Mutating a minibinder against an ArsR-type HTH protein

The target is an HTH arsR-type domain-containing protein from Actinomycetota.

Target sequence, possibly a single domain: MFRALGDPVRLRLMSMIASVPEICVCDLTPEFALSGPTISHHLKVLRDAGLVESDRRGTWVWYRVRADAFRQLGALLHIPAPTEASA

Starting binder: PESPFDLMLDALDEDDPELRRLMEEHRRQARREGYENREDDRDYITFIQASAQEVIGKARRRSKSRAERERKARKIERAMEEAAREILARRQ

This is the structural model for those sequences.
């Protein structure tokens, strides 16, 4: 988990994915000055670490942050989860 | 086609050797990473989506008009969707 977030690109990816309910790779890639394969690699690292999940819809793959990942990270660091009342 | 990347390569203009070289590099990387042998097609589809978006971005920088940029982008995107369908068909 910590190694997955020890990269500035992966931190930004997590931030972008967390900012919406779900996001397509087509919307992520233009925000970086990195090769497409590099972005794909980072997304795989995040998924393998259990921080994001992916869902295939036809010929497109969508990403979202796993809610449990943020809670687990906060507990490990003794940092309270972001103060969000249950909506 | 020998690879889903062949569909996307066919969508590129021969006048764009840099874009063709980039897509071929992505093909070689996909083979090195073994995406064809993975059980989860989502990784391979994500890879080709990211590859196509990078190429579309570069093609847009090289185009002289808005209409040409949109035409090239749609052509590459349609080829990417066809490539994704082929990946899914081979694994089904």
């Amino acid at each position: 988990m910590f190694r997955a977030l020890g990269d500035p690109v992966r931190l930004r990816l997590m931030s972008m994915i967390a900012s919406v309910p779900e996001i397509c790779v087509c919307d992520l890639t233009p925000e970086f000055a990195l090769s497409g394969p590099t972005i794909s690699h980072h997304l795989k690292v995040l998924r393998d670490a259990g921080l994001v999940e992916s869902d295939r819809r036809g010929t497109w793959v969508w990403y979202r942050v796993r809610a449990d990942a943020f809670r687990q990270l906060g507990a490990l660091l003794h940092i309270p989860a972001p103060t969000e009342a249950s909506a | 086609p020998e690879s889903p990347f062949d569909l996307m390569l066919d969508a590129l203009d021969e006048d764009d050797p840099e874009l063709r070289r980039l897509m071929e590099e992505h093909r070689r990387q996909a083979r090195r990473e073994g995406y064809e042998n993975r059980e989860d097609d989502r990784d391979y589809i994500t890879f080709i989506q990211a590859s196509a978006q990078e190429v579309i971005g570069k093609a847009r920088r090289r185009s002289k008009s808005r209409a040409e940029r949109e035409r090239k982008a749609r052509k590459i995107e349609r080829a990417m969707e066809e490539a994704a369908r082929e990946i899914l068909a081979r694994r089904q």

All structures and changes in binding here are predictions, with nothing measured.

According to the structural model, H26Y/S51V increases binding. Binder position 26, on helix 2, rests against target P37 with either ring. On helix 3, S51 only grazes target G36 and P37, whereas valine packs against the proline. Both mutations plausibly give that nonpolar ring better cover, though their effects can't be separated. Binder R38 loses contact with target K44, and binder E77 with target W60. This variant becomes the working design.

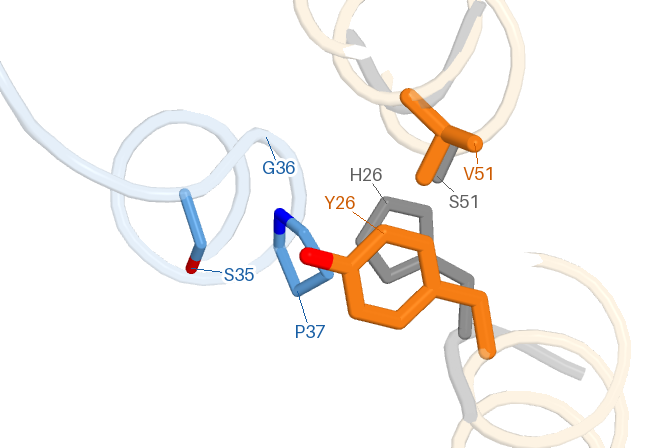
H26Y/S51V near target S35, G36 and P37, with old side chains gray, new ones orange and target residues blue. These views use one predicted model apiece and draw its polar contacts as dashes; the text counts only contacts that most of the models share.

The F47W/R85M variant shows reduced predicted binding and is dropped. On helix 3, tryptophan keeps the phenylalanine's contact with target P37 and adds target S40. On helix 4, methionine lies against target T59 as arginine did. These contacts don't explain the decline.

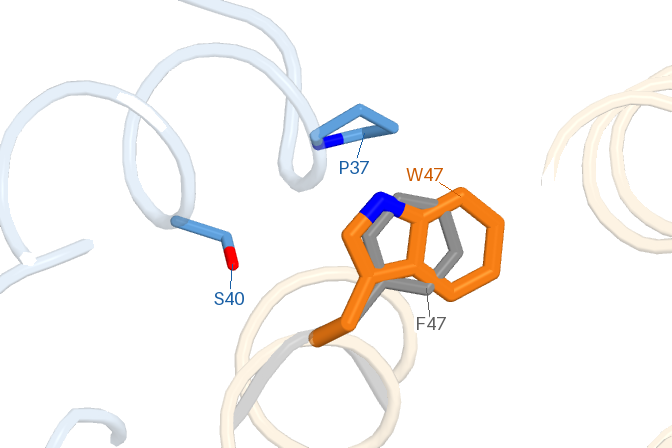
F47W beside target P37 and S40.

Against the target, D43Q/L88Q is predicted to perform far worse than the working design, which stays. The variant can't be placed reliably, so only the old contacts offer clues. Binder D43, on helix 3, forms a salt bridge with target R47, and L88, on helix 4, leans on target R56. Glutamine removes the charge from one and makes the other polar, and either could hurt.

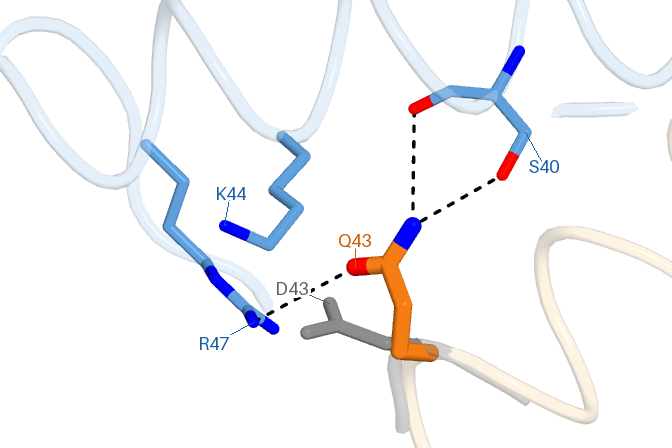
D43Q with target S40, K44 and R47.

In the model, E54P/A84E/L88A sharply decreases binding and is discarded, with no dependable bound structure. Binder E54 had touched target S35 and hydrogen-bonded to the target's G36 backbone. Proline can't make that bond and probably distorts helix 3. The other mutations put a charge where A84 met target T59 and shorten the side chain that reached target R56.

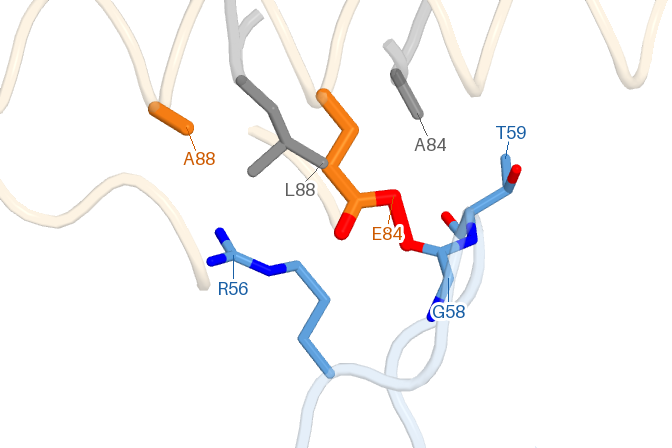
A84E and L88A near target R56, G58 and T59.

The A84K/R85N variant shows much weaker predicted binding and is set aside. Both original helix 4 residues sit against target T59. Lysine may be too long for the alanine's space, or asparagine too short to replace arginine, but the variant's placement is too uncertain to tell.

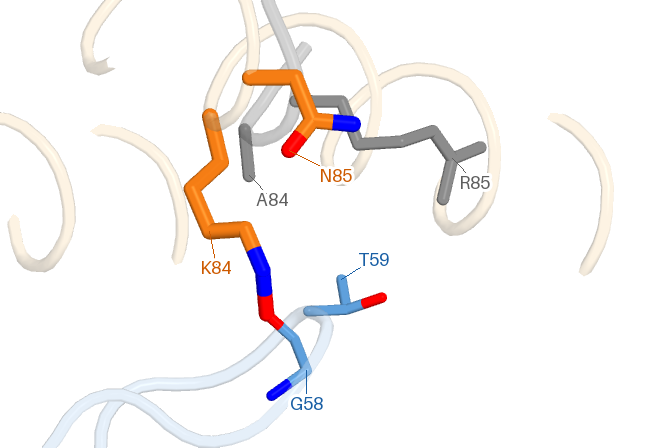
A84K/R85N beside target G58 and T59.

The M23L/Q53A/M80R form is predicted to outperform the working design and replaces it. On helix 4, R80 keeps methionine's packing against target W60 and adds hydrogen bonds to the side chain and backbone of target T59. Arginine's long stem and polar tip seem suited to both jobs, although the mutation isn't tested alone. On helix 3, A53 still touches target T29 but gives up target C26, while position 23 on helix 2 has no lasting contact either way. Binder E77 regains target W60, and binder E81 trades its packing and hydrogen bond there for contact with target T59.

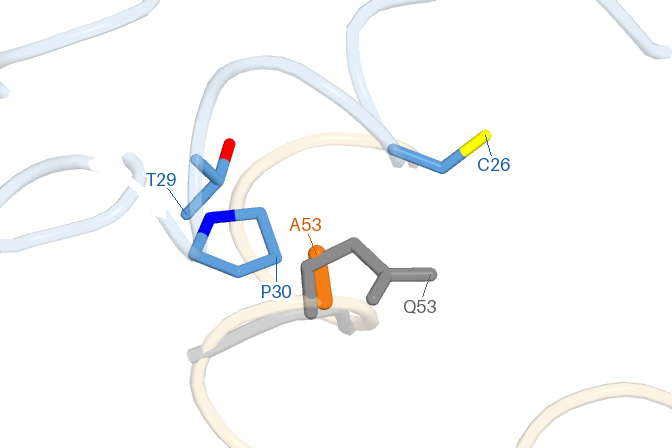
Q53A with target C26, T29 and P30.

According to the model, R42N/F47Y leaves binding about the same, so it isn't kept. Binder R42, on helix 3, hydrogen-bonds to the backbone and side chain of target S54 and lies against target R56 and V61. The shorter asparagine retains only the side-chain bond and the V61 contact. In possible compensation, Y47 reaches target S40 as well as P37, and target K44 gains a salt bridge with binder D43 and packing with binder R38.

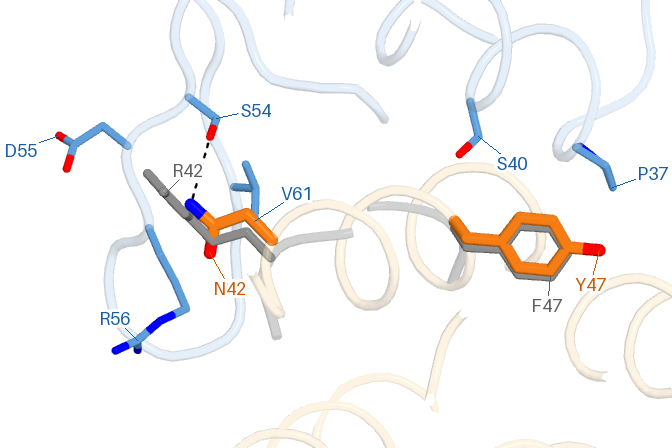
R42N/F47Y among target P37, S40, S54, R56 and V61.

The D16L/R42N/L88I variant shows greatly reduced binding in the prediction and is dropped. Binder N42 again holds target S54 and V61, and I88 meets target R56 as leucine did. Position 16, in a binder loop, has no stable target contact before or after. Binder E77 and E81 slip off target W60 and T59, respectively, but the contacts don't readily account for so large a loss.

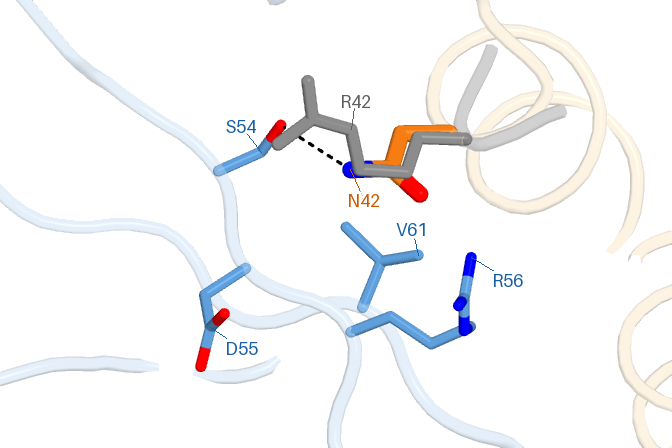
R42N beside target S54, D55, R56 and V61.

The I45E/R80V/R85K form is computed to perform far worse than the working design and is rejected. On helix 3, E45 keeps isoleucine's contact with target V61 and gains a salt bridge to target R56, though a carboxylate beside valine may be costly to strip of water. V80 touches target T59 but loses arginine's hydrogen bonds to it and the packing on target W60. Binder positions 84 and 85 also lose touch with T59. A new salt bridge evidently doesn't guarantee a net gain.

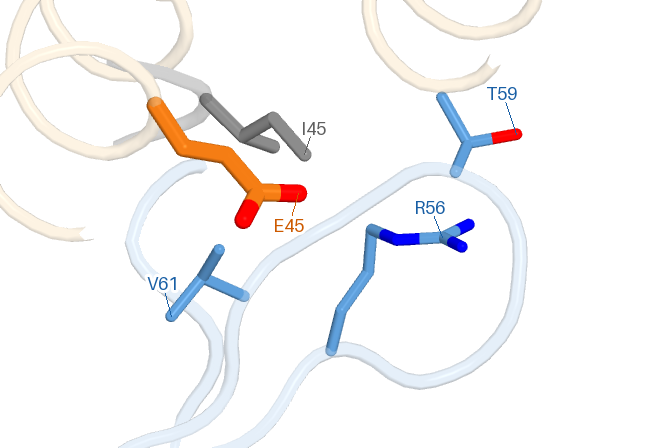
I45E with target R56, T59 and V61.

Modelled binding is essentially unaffected by R38S/R42N/F47Y, and the working design stands. N42 and Y47 make the same contacts as when tried as a pair. Serine takes a positive charge out of the binder loop near target K44 and makes no lasting contact itself. Since the pair is also neutral without R38S, that apparent repulsion probably costs little.

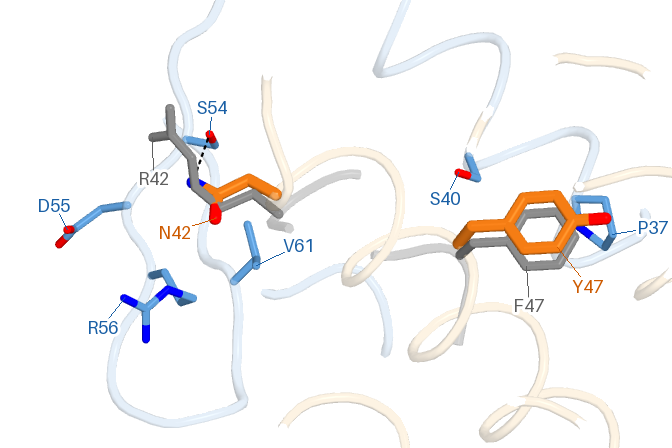
R42N and F47Y near target P37, S40, S54, R56 and V61.

The D41I/R42N/L88I variant shows improved predicted binding and becomes the working design. Early in helix 3, D41 has no regular target partner, and isoleucine only brushes target R56. N42 holds target S54 and V61, I88 stays against target R56, and binder D43 and R38 gain a salt bridge and packing, respectively, with target K44. The much poorer D16L/R42N/L88I shares two of these mutations, which suggests that D41I helps, D16L hurts, or both.

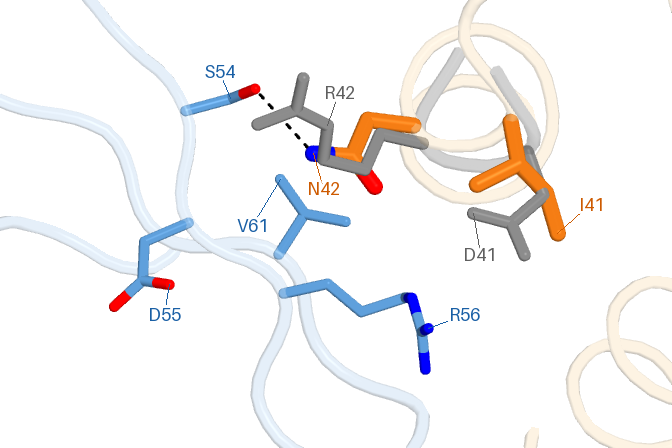
D41I and R42N with target S54, D55, R56 and V61.

Against the target, D40T/A50V/E54A is expected to fare far worse than the working design and isn't kept. No trustworthy complex emerges. Threonine can't replace the salt bridge from binder loop residue D40 to target R47, and alanine can't supply E54's hydrogen bond to target G36. Binder A50, on helix 3, sits directly against that glycine, where a branched valine may not fit.

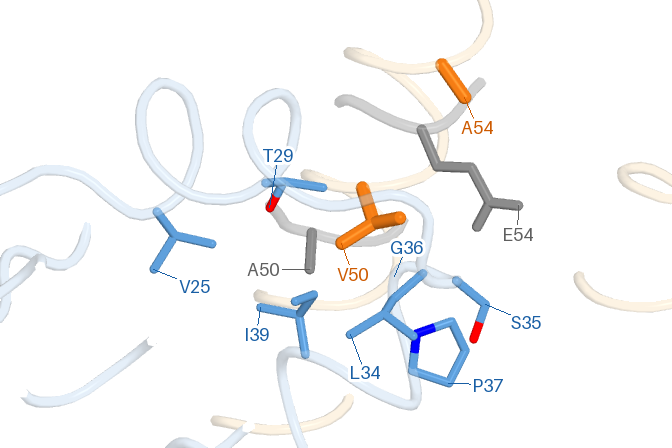
A50V and E54A, laid onto the earlier design's pose, near target T29, S35, G36 and P37.

The model has Y26W/I41W decreasing binding steeply, so it is discarded. W26 covers target P37 as tyrosine did, W41 loses isoleucine's faint contact with target R56, and binder D43 loses its bridge to target K44. The bulky rings may be hard to accommodate, but the contacts explain little of the drop.

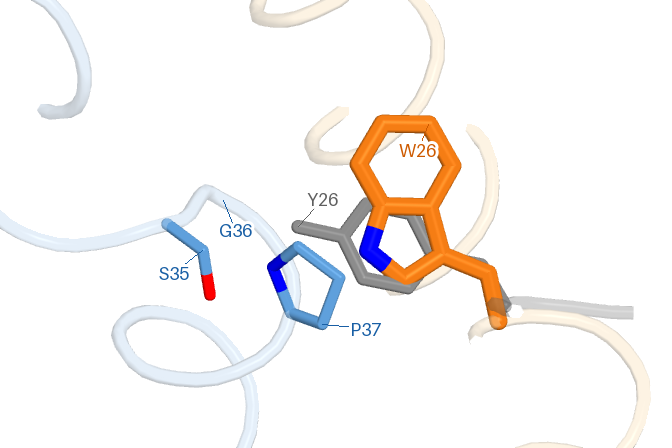
Y26W beside target S35, G36 and P37.

The Y26L/D43P/R80L variant shows far lower predicted binding and is also dropped, without a credible bound arrangement. It removes the aromatic ring on target P37, D43's salt bridges to target K44 and R47, and R80's hydrogen bonds to target T59. Proline could also disturb helix 3, so no single cause can be picked out.

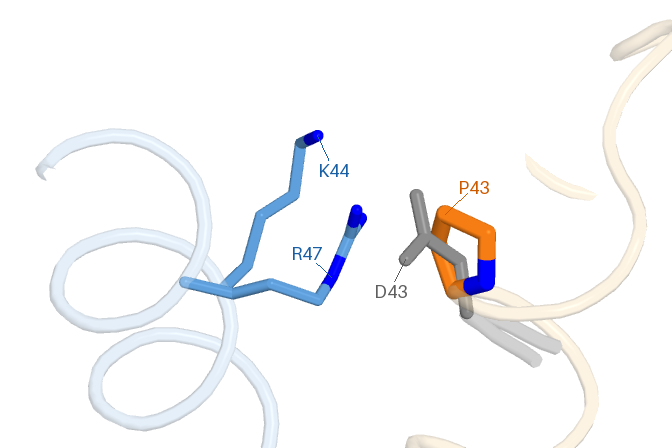
D43P, superimposed on the earlier design's pose, with target K44 and R47.

The I45N/E54L/R80H form falls far below the working design in the prediction and is set aside. Its position on the target is uncertain. Asparagine is a polar substitute for the isoleucine against target R56 and V61, leucine lacks E54's means of bonding to target G36, and histidine probably can't span target T59 and W60 as arginine does.

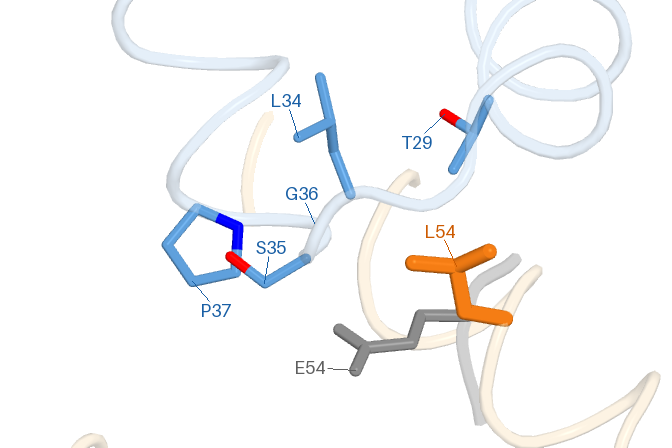
E54L, overlaid on the earlier design's pose, near target L34, S35, G36 and P37.

According to the model, Y35I/D43N/A84W greatly decreases binding, and it isn't carried forward. Binder loop position 35 loses its light touch on target S40. N43 rests against target K44 but forms neither of aspartate's salt bridges. W84 still meets target T59, yet the binder shifts, R80 loses its bond to that threonine's side chain, and R38 leaves target K44. Lost charge and added bulk are both plausible causes.

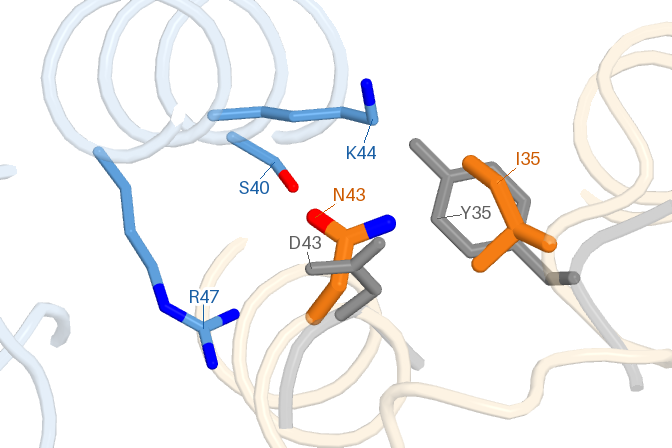
Y35I and D43N with target S40, K44 and R47.

The best design overall carries M23L/H26Y/D41I/R42N/S51V/Q53A/M80R/L88I. It is predicted to bind far better than the starting binder, with a confidently modelled interface.

Final sequence: PESPFDLMLDALDEDDPELRRLLEEYRRQARREGYENREDINDYITFIQAVAAEVIGKARRRSKSRAERERKARKIERAREEAAREIIARRQ

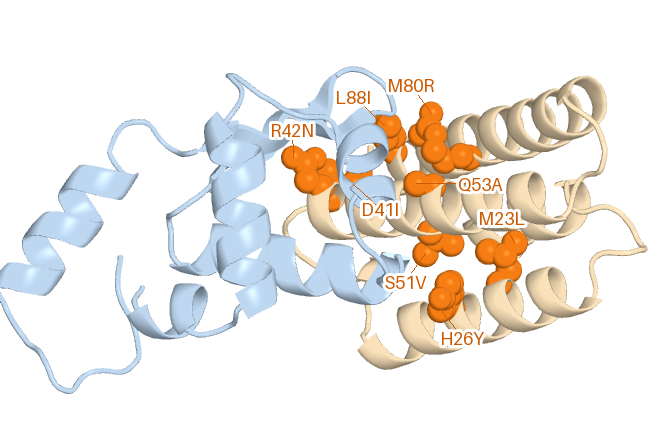
The whole final complex, with the target pale blue, the binder pale orange and side chains that differ from the start as orange spheres.

For this target, the predictions favor an interface carried by binder helices 3 and 4, though the preferences are inferred from grouped mutations. Target P37 suits aromatic and nonpolar cover from binder Y26, F47 and V51. Beside it, target G36 takes a small A50 and a hydrogen bond from E54. The target's basic K44 and R47 call for acids, supplied by binder D40 and D43, while target R56 and V61 suit aliphatic packing from I45 and I88. Binder N42 bonds to target S54, and binder T46 and Q49, never varied, bond to target Y63 and the V61 backbone. At target T59 and W60, the favored arrangement is a long hydrogen-bond donor at binder position 80 with a small residue at 84.

The predictions argue against neutralizing binder D40, D43 or E54, putting proline in helix 3, making I45 polar, replacing R80, enlarging A50 or A84, and adding tryptophan at 26, 41 or 47. Every variant containing one of those changes is predicted to bind less well.